Mutating a nanobody against a Tenacibaculum PLAT domain-containing protein

The surface this nanobody covers is a patch of beta strands and connecting loops on a PLAT domain-containing protein from Tenacibaculum. It mixes exposed aromatic rings and glycines with acidic and basic side chains. Every structure and outcome here is an in silico prediction from a model, not a measurement.

Target sequence: MKEYLIWILLFTTATSSAQEKVFLNSGKTFKIEKKYYVNEIILNSDSTFIQRYYEFREKNGIESYKNSVPEIESNGTYSKSGKYYLFDQKSPNDFVNDYFKLTENKLIYLYCREGKWRKGARFKLKSE

Starting nanobody: EVQLVESGGGLVQAGGSLRLSCVASGIRVSLHAMAWYRQPPGNERDWVATIVKGRIEYADSVKGRFTVSRDNAKNTLYLQMNSLEPEDTATYYCWDLNKEIWGQGTLVTVSS

Here is the predicted structure of the unmutated complex.
Amino acid sequence: MKEYLIWILLFTTATSSAQEKVFLNSGKTFKIEKKYYVNEIILNSDSTFIQRYYEFREKNGIESYKNSVPEIESNGTYSKSGKYYLFDQKSPNDFVNDYFKLTENKLIYLYCREGKWRKGARFKLKSE
Amino acid sequence: EVQLVESGGGLVQAGGSLRLSCVASGIRVSLHAMAWYRQPPGNERDWVATIVKGRIEYADSVKGRFTVSRDNAKNTLYLQMNSLEPEDTATYYCWDLNKEIWGQGTLVTVSS
Repeated sequence: MKEYLIWILLFTTATSSAQEKVFLNSGKTFKIEKKYYVNEIILNSDSTFIQRYYEFREKNGIESYKNSVPEIESNGTYSKSGKYYLFDQKSPNDFVNDYFKLTENKLIYLYCREGKWRKGARFKLKSE
Repeated sequence: EVQLVESGGGLVQAGGSLRLSCVASGIRVSLHAMAWYRQPPGNERDWVATIVKGRIEYADSVKGRFTVSRDNAKNTLYLQMNSLEPEDTATYYCWDLNKEIWGQGTLVTVSS
């Protein structure tokens, strides 16, 4: 009983106190049937992250993406490594790169080609 | 402090083999994007191979002859070089793409 109540209190306080930065990448898919997507990355102050990927038939789904159920959801941790950051996914997928760069208002995927970093998908910080 | 120390270079005849080592300190090679480069005498550094997590990419000139591996317990990156040609003569460098740190290099000379 006592440890159960402690668990409930710690769980609720932890979720209510987490600070987050939300980064969005959105656009059109390159499929035969045109669709629209949002790839959402949430960086938490405790070094955890959540990623959600959404698809829509209509462009207006992008603006209201939070009303929808994501097609793919994943999570894990992130850490800083030199000038760059790395994701450590619990279950890797194709919508999260291994490495990324942060600026004031962007999260930029990085990939390596011919021994050099190349910039990939760009995510914009969601305004609050 | 991050350090990368290459070793295993030397003089070898054409057709021979060498294994280069890059011992790292101050980082975990399994968590970083790591690469091998080489600098032929009087030339710029050329990319040889990259390992990112478990994915390895090779330059066309070395595919099928060179193999990258690592030993995470020893925090060491390897380059196995087979069927060496005189054109492989160079100083070989280990590169940490995340920290942007070079090792000091190890010289490989392939004769005749």

Residues are numbered sequentially along each chain, without an antibody numbering scheme. At the start, the binder's CDR1 meets target Ser81, Tyr99 and Trp117, while CDR2 reaches Asp98, Tyr99 and the stretch from Cys112 to Gly115. CDR3 spans Ser81 to Tyr84 and Gly115 to Trp117, and the framework residues Tyr37 and Trp47 rest against the loop around target Gly115. Mutations are always in the binder, and each variant is built on and compared with the baseline, the best design so far.

E57A shortens the binder's Glu57, a CDR2 residue that packs against target Arg113 and hydrogen bonds to the backbone of Glu114. The variant underperforms in silico. The model cannot place it with confidence, so its contacts are unknown, but alanine has neither the reach nor the polar group to do the glutamate's job.

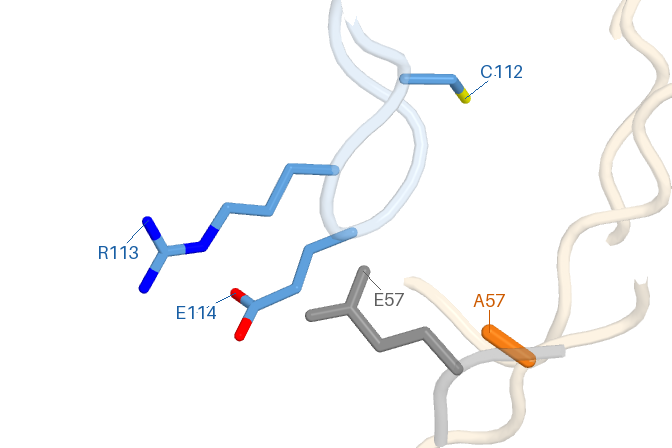
E57A beside target Cys112, Arg113 and Glu114, with the old side chain in gray, the new one in orange and the target's residues in blue. These views use one predicted model apiece and draw its polar contacts as dashes; a bond that most other predictions lack is treated as absent in the text.

K53R changes Lys53 in CDR2, which lies against target Asp98 and forms a salt bridge with it. The predicted effect is positive, and this becomes the baseline. Arginine keeps both interactions and adds a hydrogen bond to the backbone of target Phe87. Elsewhere, binder Asn98 lets go of target Ser81, and binder Glu57 moves against the like-charged Glu114. Arginine's broader spread of hydrogen bond donors may help in this particular pose.

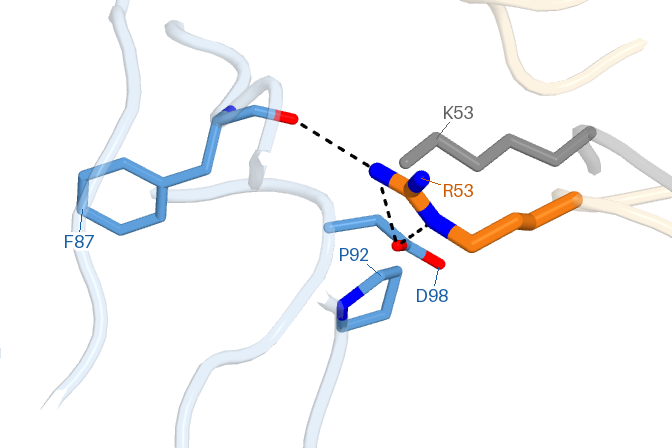
K53R with target Phe87, Pro92 and Asp98.

E57H replaces Glu57, which now touches target Arg113 and Glu114 and still bonds to the latter's backbone. This variant underperforms the baseline in silico. Histidine makes no lasting contact with the target. Removing the like-charge pairing apparently does not repay the lost hydrogen bond and packing, which fits the alanine result.

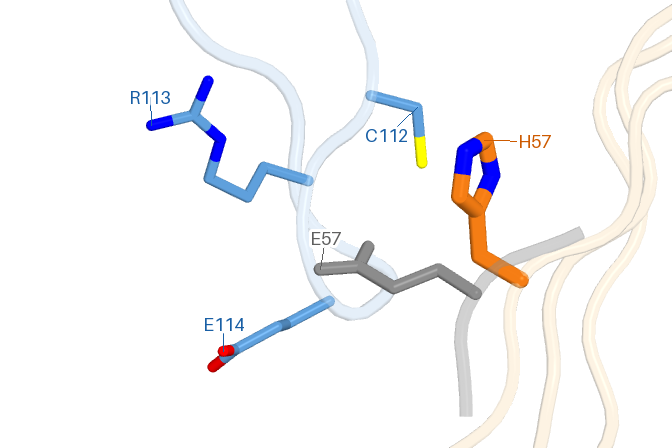
E57H with target Cys112, Arg113 and Glu114.

A33M enlarges Ala33 in CDR1, which in this baseline nestles against target Tyr99 and Trp117 and makes a backbone hydrogen bond to Tyr99. The predicted effect is strongly negative. No reliable binding arrangement emerges, and a plausible explanation is that the space beside the two rings fits a methyl group but not a long side chain.

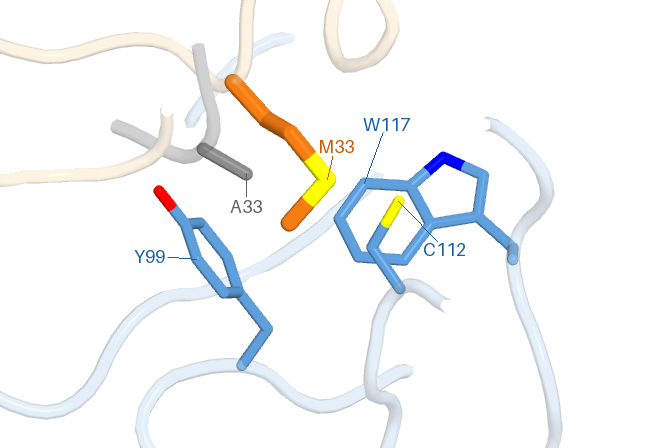
A33M with target Tyr99, Cys112 and Trp117.

L31N and L97F come together. The binder's Leu31, in CDR1, makes a backbone hydrogen bond to target Tyr99, while Leu97, in CDR3, packs on target Gly115 and Trp117 and bonds to Trp117 through the backbone. In silico, the pair underperforms. Asn31 keeps its backbone bond, whereas Phe97 adds contact with target Cys112 but loses the bond to Trp117. Binder Asn98 regains target Ser81, and Glu57 draws away from target Glu114. The ring may push the backbone out of position, although neither mutation can be blamed alone.

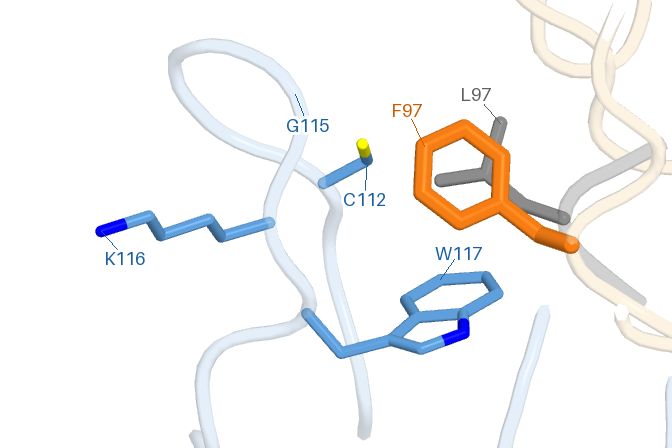
L97F with target Cys112, Gly115, Lys116 and Trp117.

K99E reverses the charge of Lys99 in CDR3, which only grazes target Ser81 and Gly82. The variant outperforms the baseline by a wide margin in silico and takes its place. Glu99 settles against Gly82, binder Leu31 and Asn98 gain hydrogen bonds to Ser81, and Arg53 now packs on target Tyr99. The binder gives up hydrogen bonds from His32 to Ser81 and from Ala33 to Tyr99, and the like-charge approach at Glu57 disappears. Glu99 forms no salt bridge, but a negative charge may suit a loop that carries target Lys83 and let the neighbors seat better.

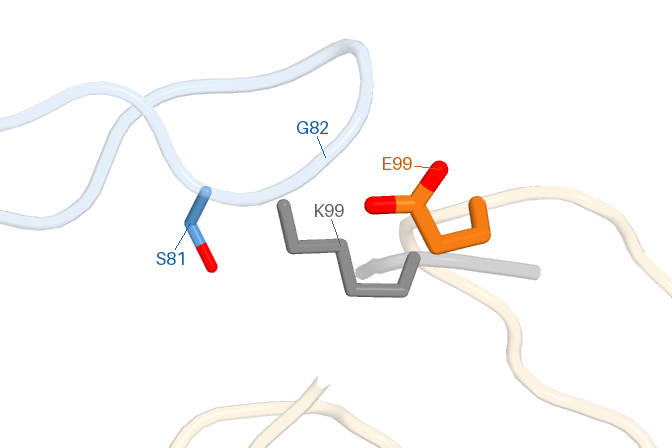
K99E with target Ser81 and Gly82.

L97K puts a charge in place of Leu97, which lies across target Gly115, Lys116 and Trp117 and keeps its backbone bond to Trp117. Here the predicted effect is large and negative. The model finds no convincing placement. Lysine probably pays heavily for bringing a charge onto a nonpolar patch, next to the target's own Lys116.

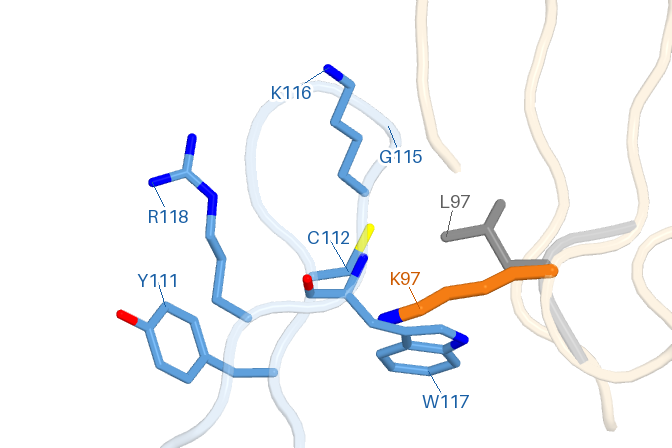
L97K, laid onto the earlier design's pose, with target Cys112, Gly115, Lys116 and Trp117.

A33S adds a hydroxyl to Ala33, whose contact is now with target Trp117 alone. The variant underperforms in silico. Serine still touches Trp117, so the contacts do not explain the drop. One possibility is that the hydroxyl is partly shielded from water without finding a partner.

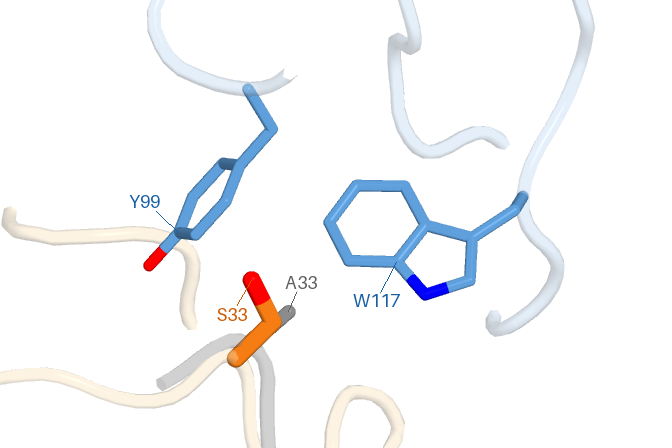
A33S with target Tyr99 and Trp117.

L31Y changes Leu31, which holds target Ser81 and Tyr99 through backbone hydrogen bonds. The predicted effect is neutral, and the baseline stays. Tyrosine keeps those bonds and leans on target Leu86, while binder His32 packs against Ser81. Extra contact evidently need not bring a gain.

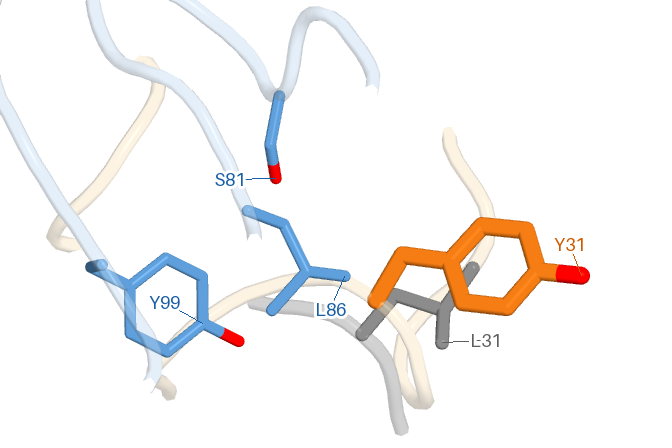
L31Y with target Ser81, Leu86 and Tyr99.

L31D and E99L alter that same Leu31, with its backbone bonds to target Ser81 and Tyr99, and the binder's Glu99, which rests on target Gly82. Together they underperform severely in silico. Asp31 retains the backbone bonds, but Leu99 only brushes Gly82, and binder Glu100 loses its hydrogen bond to target Tyr84. Losing the acid at 99 may loosen CDR3, and an acid at 31 may sit poorly near target Asp88. The two effects cannot be separated.

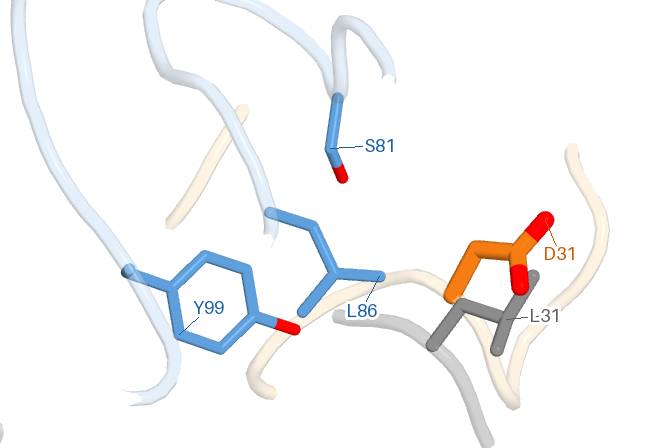
L31D with target Ser81, Leu86 and Tyr99.

R53K restores lysine in place of Arg53, which in the current baseline packs on target Leu86 and Tyr99. Predicted binding is essentially unchanged, so arginine is retained. Lysine lies against target Asp98 and Tyr99 instead. Arginine's earlier advantage seems to depend on context, since it no longer shows the Phe87 hydrogen bond here and either long side chain can reach Tyr99.

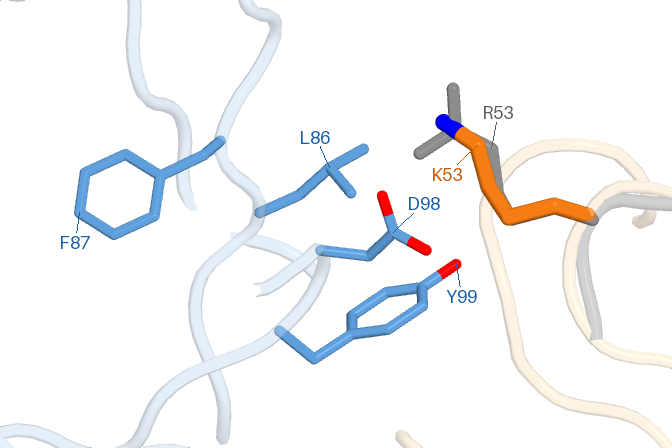
R53K with target Leu86, Phe87, Asp98 and Tyr99.

N98H changes the binder's Asn98 in CDR3, which hydrogen bonds to target Ser81, including its backbone, and pairs backbone to backbone with Lys83. The predicted effect is negative. Histidine keeps these bonds and adds packing on target Ser81, Tyr99 and Trp117, while binder His32 and Glu100 gain contacts too. However, binder Leu31 loses both backbone bonds, Thr50 leaves target Cys112, and Glu57 again nears the like-charged Glu114. The ring seems to win its contacts by displacing other parts of the binder.

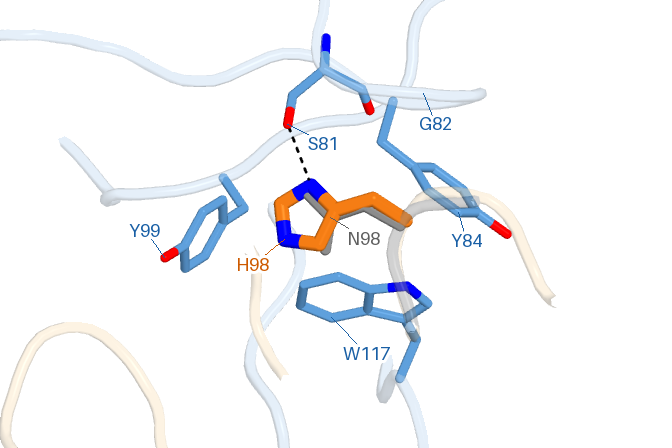
N98H with target Ser81, Gly82, Tyr84, Tyr99 and Trp117.

R53P and E99I replace the binder's Arg53, lying on target Leu86 and Tyr99, and its Glu99, lying on target Gly82. The combination underperforms sharply in silico. Its position on the target is too uncertain to read contacts from. Proline could distort CDR2 and isoleucine removes the acid from CDR3, so either or both could be responsible.

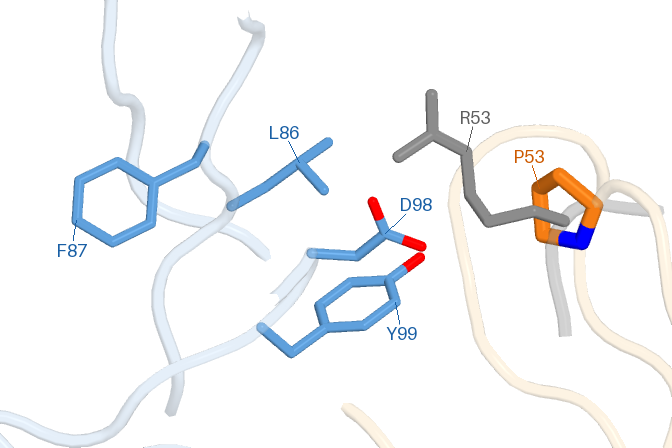
R53P, laid onto the earlier design's pose, with target Leu86, Phe87, Asp98 and Tyr99.

L97I swaps Leu97, still against target Gly115, Lys116 and Trp117, for its isomer. The predicted effect is negative. Isoleucine keeps Gly115, Trp117 and the backbone bond but loses Lys116. Binder Trp47 also slips off target Gly115, and Thr50 off Cys112. Branching closer to the backbone probably changes the fit, suggesting that shape matters here as well as hydrophobicity.

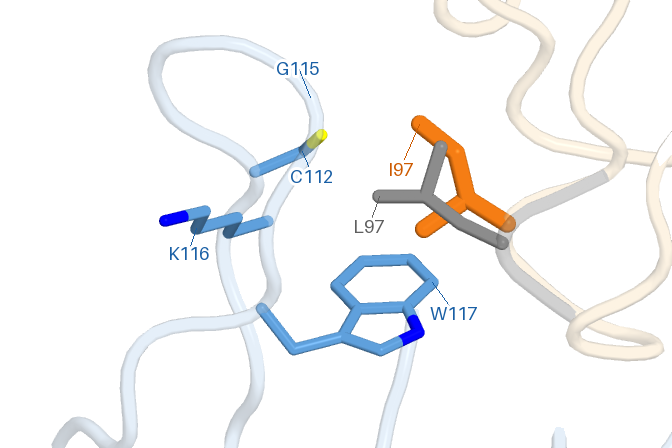
L97I with target Cys112, Gly115, Lys116 and Trp117.

L31K places a positive charge at Leu31, whose contacts remain the backbone bonds to target Ser81 and Tyr99. In silico it is level with the baseline and is not adopted. Lysine preserves those bonds and adds nothing, not even a salt bridge to nearby target Asp88. Backbone bonds depend little on the side chain, which may explain the tolerance.

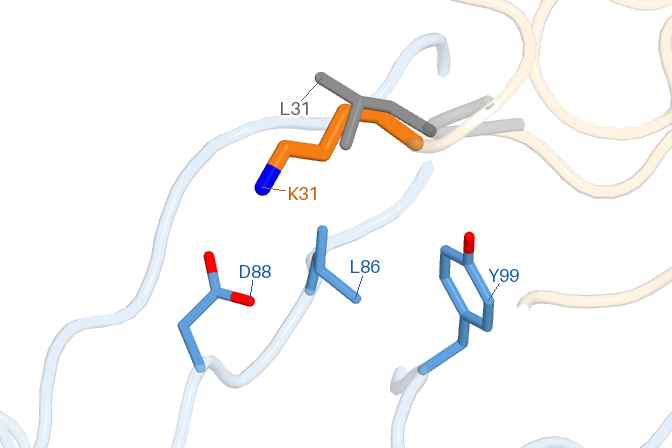
L31K with target Leu86, Asp88 and Tyr99.

L31R and I56L pair a change at Leu31, backbone-bonded to target Ser81 and Tyr99, with one at Ile56, a CDR2 residue with no regular target contact. The variant outperforms in silico, and both mutations enter the baseline. Arg31 keeps the backbone bonds, packs on target Leu86, hydrogen bonds to Ser79 and forms a salt bridge with Asp88. Binder His32 also packs on Ser81, while Leu56 stays out of contact. Arginine's flat, branched tip can engage partners that lysine and tyrosine miss, making it the likelier contributor, though it is not tested alone.

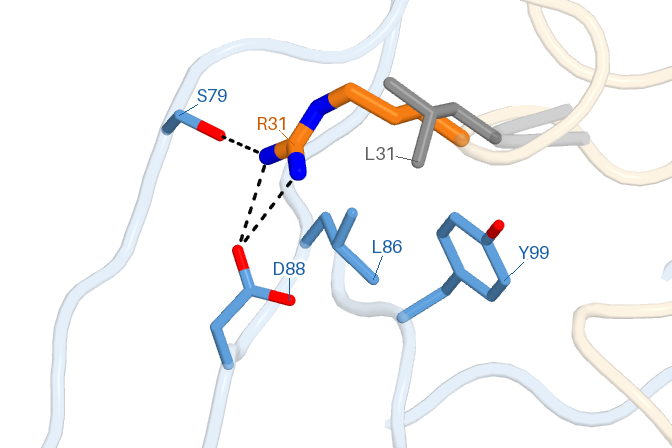
L31R with target Ser79, Leu86, Asp88 and Tyr99.

M34L and V52A change Met34 in CDR1, which has no persistent target contact, and Val52 in CDR2, which packs on target Tyr99 and Cys112. The predicted effect is negligible, and neither is kept. Leu34 stays clear of the target, Ala52 just skims Tyr99, and binder Arg55 loses its salt bridge with target Asp98. These contacts may be dispensable, unless Leu34 compensates in a way the contacts do not show.

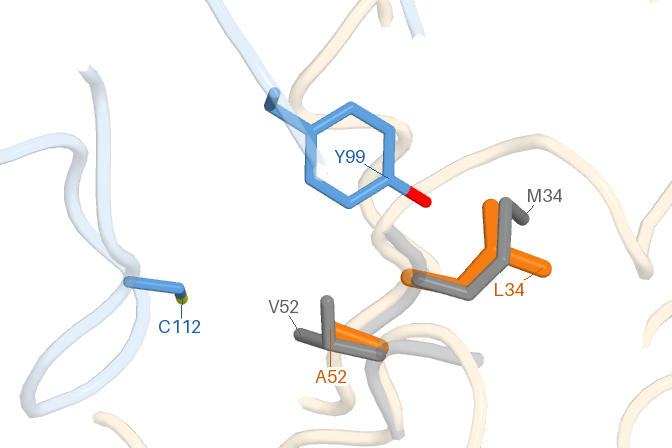
V52A and M34L with target Tyr99 and Cys112.

E99Y puts an aromatic ring in place of the binder's Glu99, which sits against target Gly82. The variant underperforms by a large margin in silico. The new tyrosine packs on target Ser81 and Gly82, but the binder shifts. Its Arg31 and Asn98 each lose a hydrogen bond to Ser81, and Arg53 leaves target Leu86. Added bulk and lost charge probably unsettle the network around Ser81.

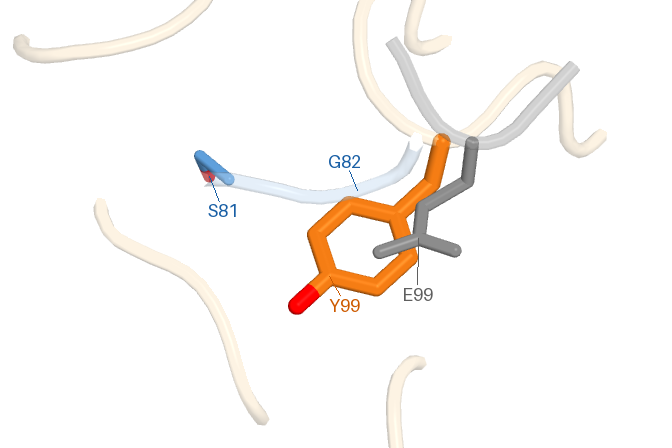
E99Y with target Ser81 and Gly82.

The best design overall carries L31R, K53R, I56L and K99E. It far outperforms the starting nanobody in silico, and its interface is predicted with confidence.

Final nanobody: EVQLVESGGGLVQAGGSLRLSCVASGIRVSRHAMAWYRQPPGNERDWVATIVRGRLEYADSVKGRFTVSRDNAKNTLYLQMNSLEPEDTATYYCWDLNEEIWGQGTLVTVSS

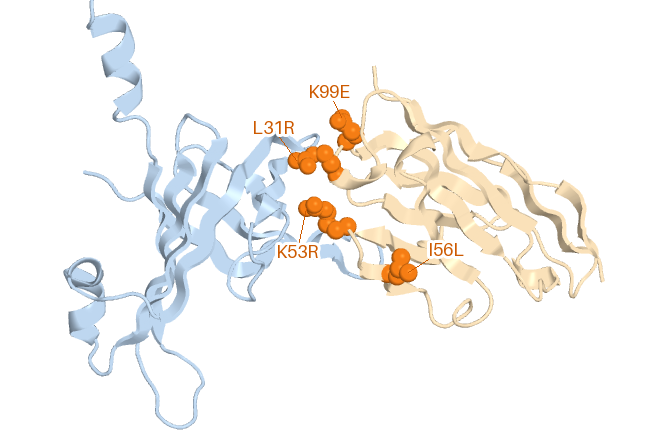
The whole final complex, with the target in pale blue, the binder in pale orange and the side chains that differ from the start as orange spheres.

On this target, the predictions favor a binder that grips two neighboring patches. Around target Ser81, they favor glutamate at binder position 99 and a compact asparagine at 98, with Glu100 bonding to target Lys83 and Tyr84. Position 31 contributes backbone bonds and tolerates several side chains, with arginine the most promising because it reaches target Ser79 and Asp88. At 53, a long basic side chain lies on target Tyr99, and in the final design this arginine also bridges to Asp88.

From target Cys112 to Trp117, the predictions favor leucine at binder position 97, alanine at 33 and glutamate at 57, supported by Tyr37, Trp47 and Thr50, which are not varied here. They disfavor bulk or polarity at 33, charge or a different shape at 97, a ring at 98, and replacing either glutamate at 57 or 99. Above all, they give little reward for new packing that costs the existing backbone hydrogen bonds.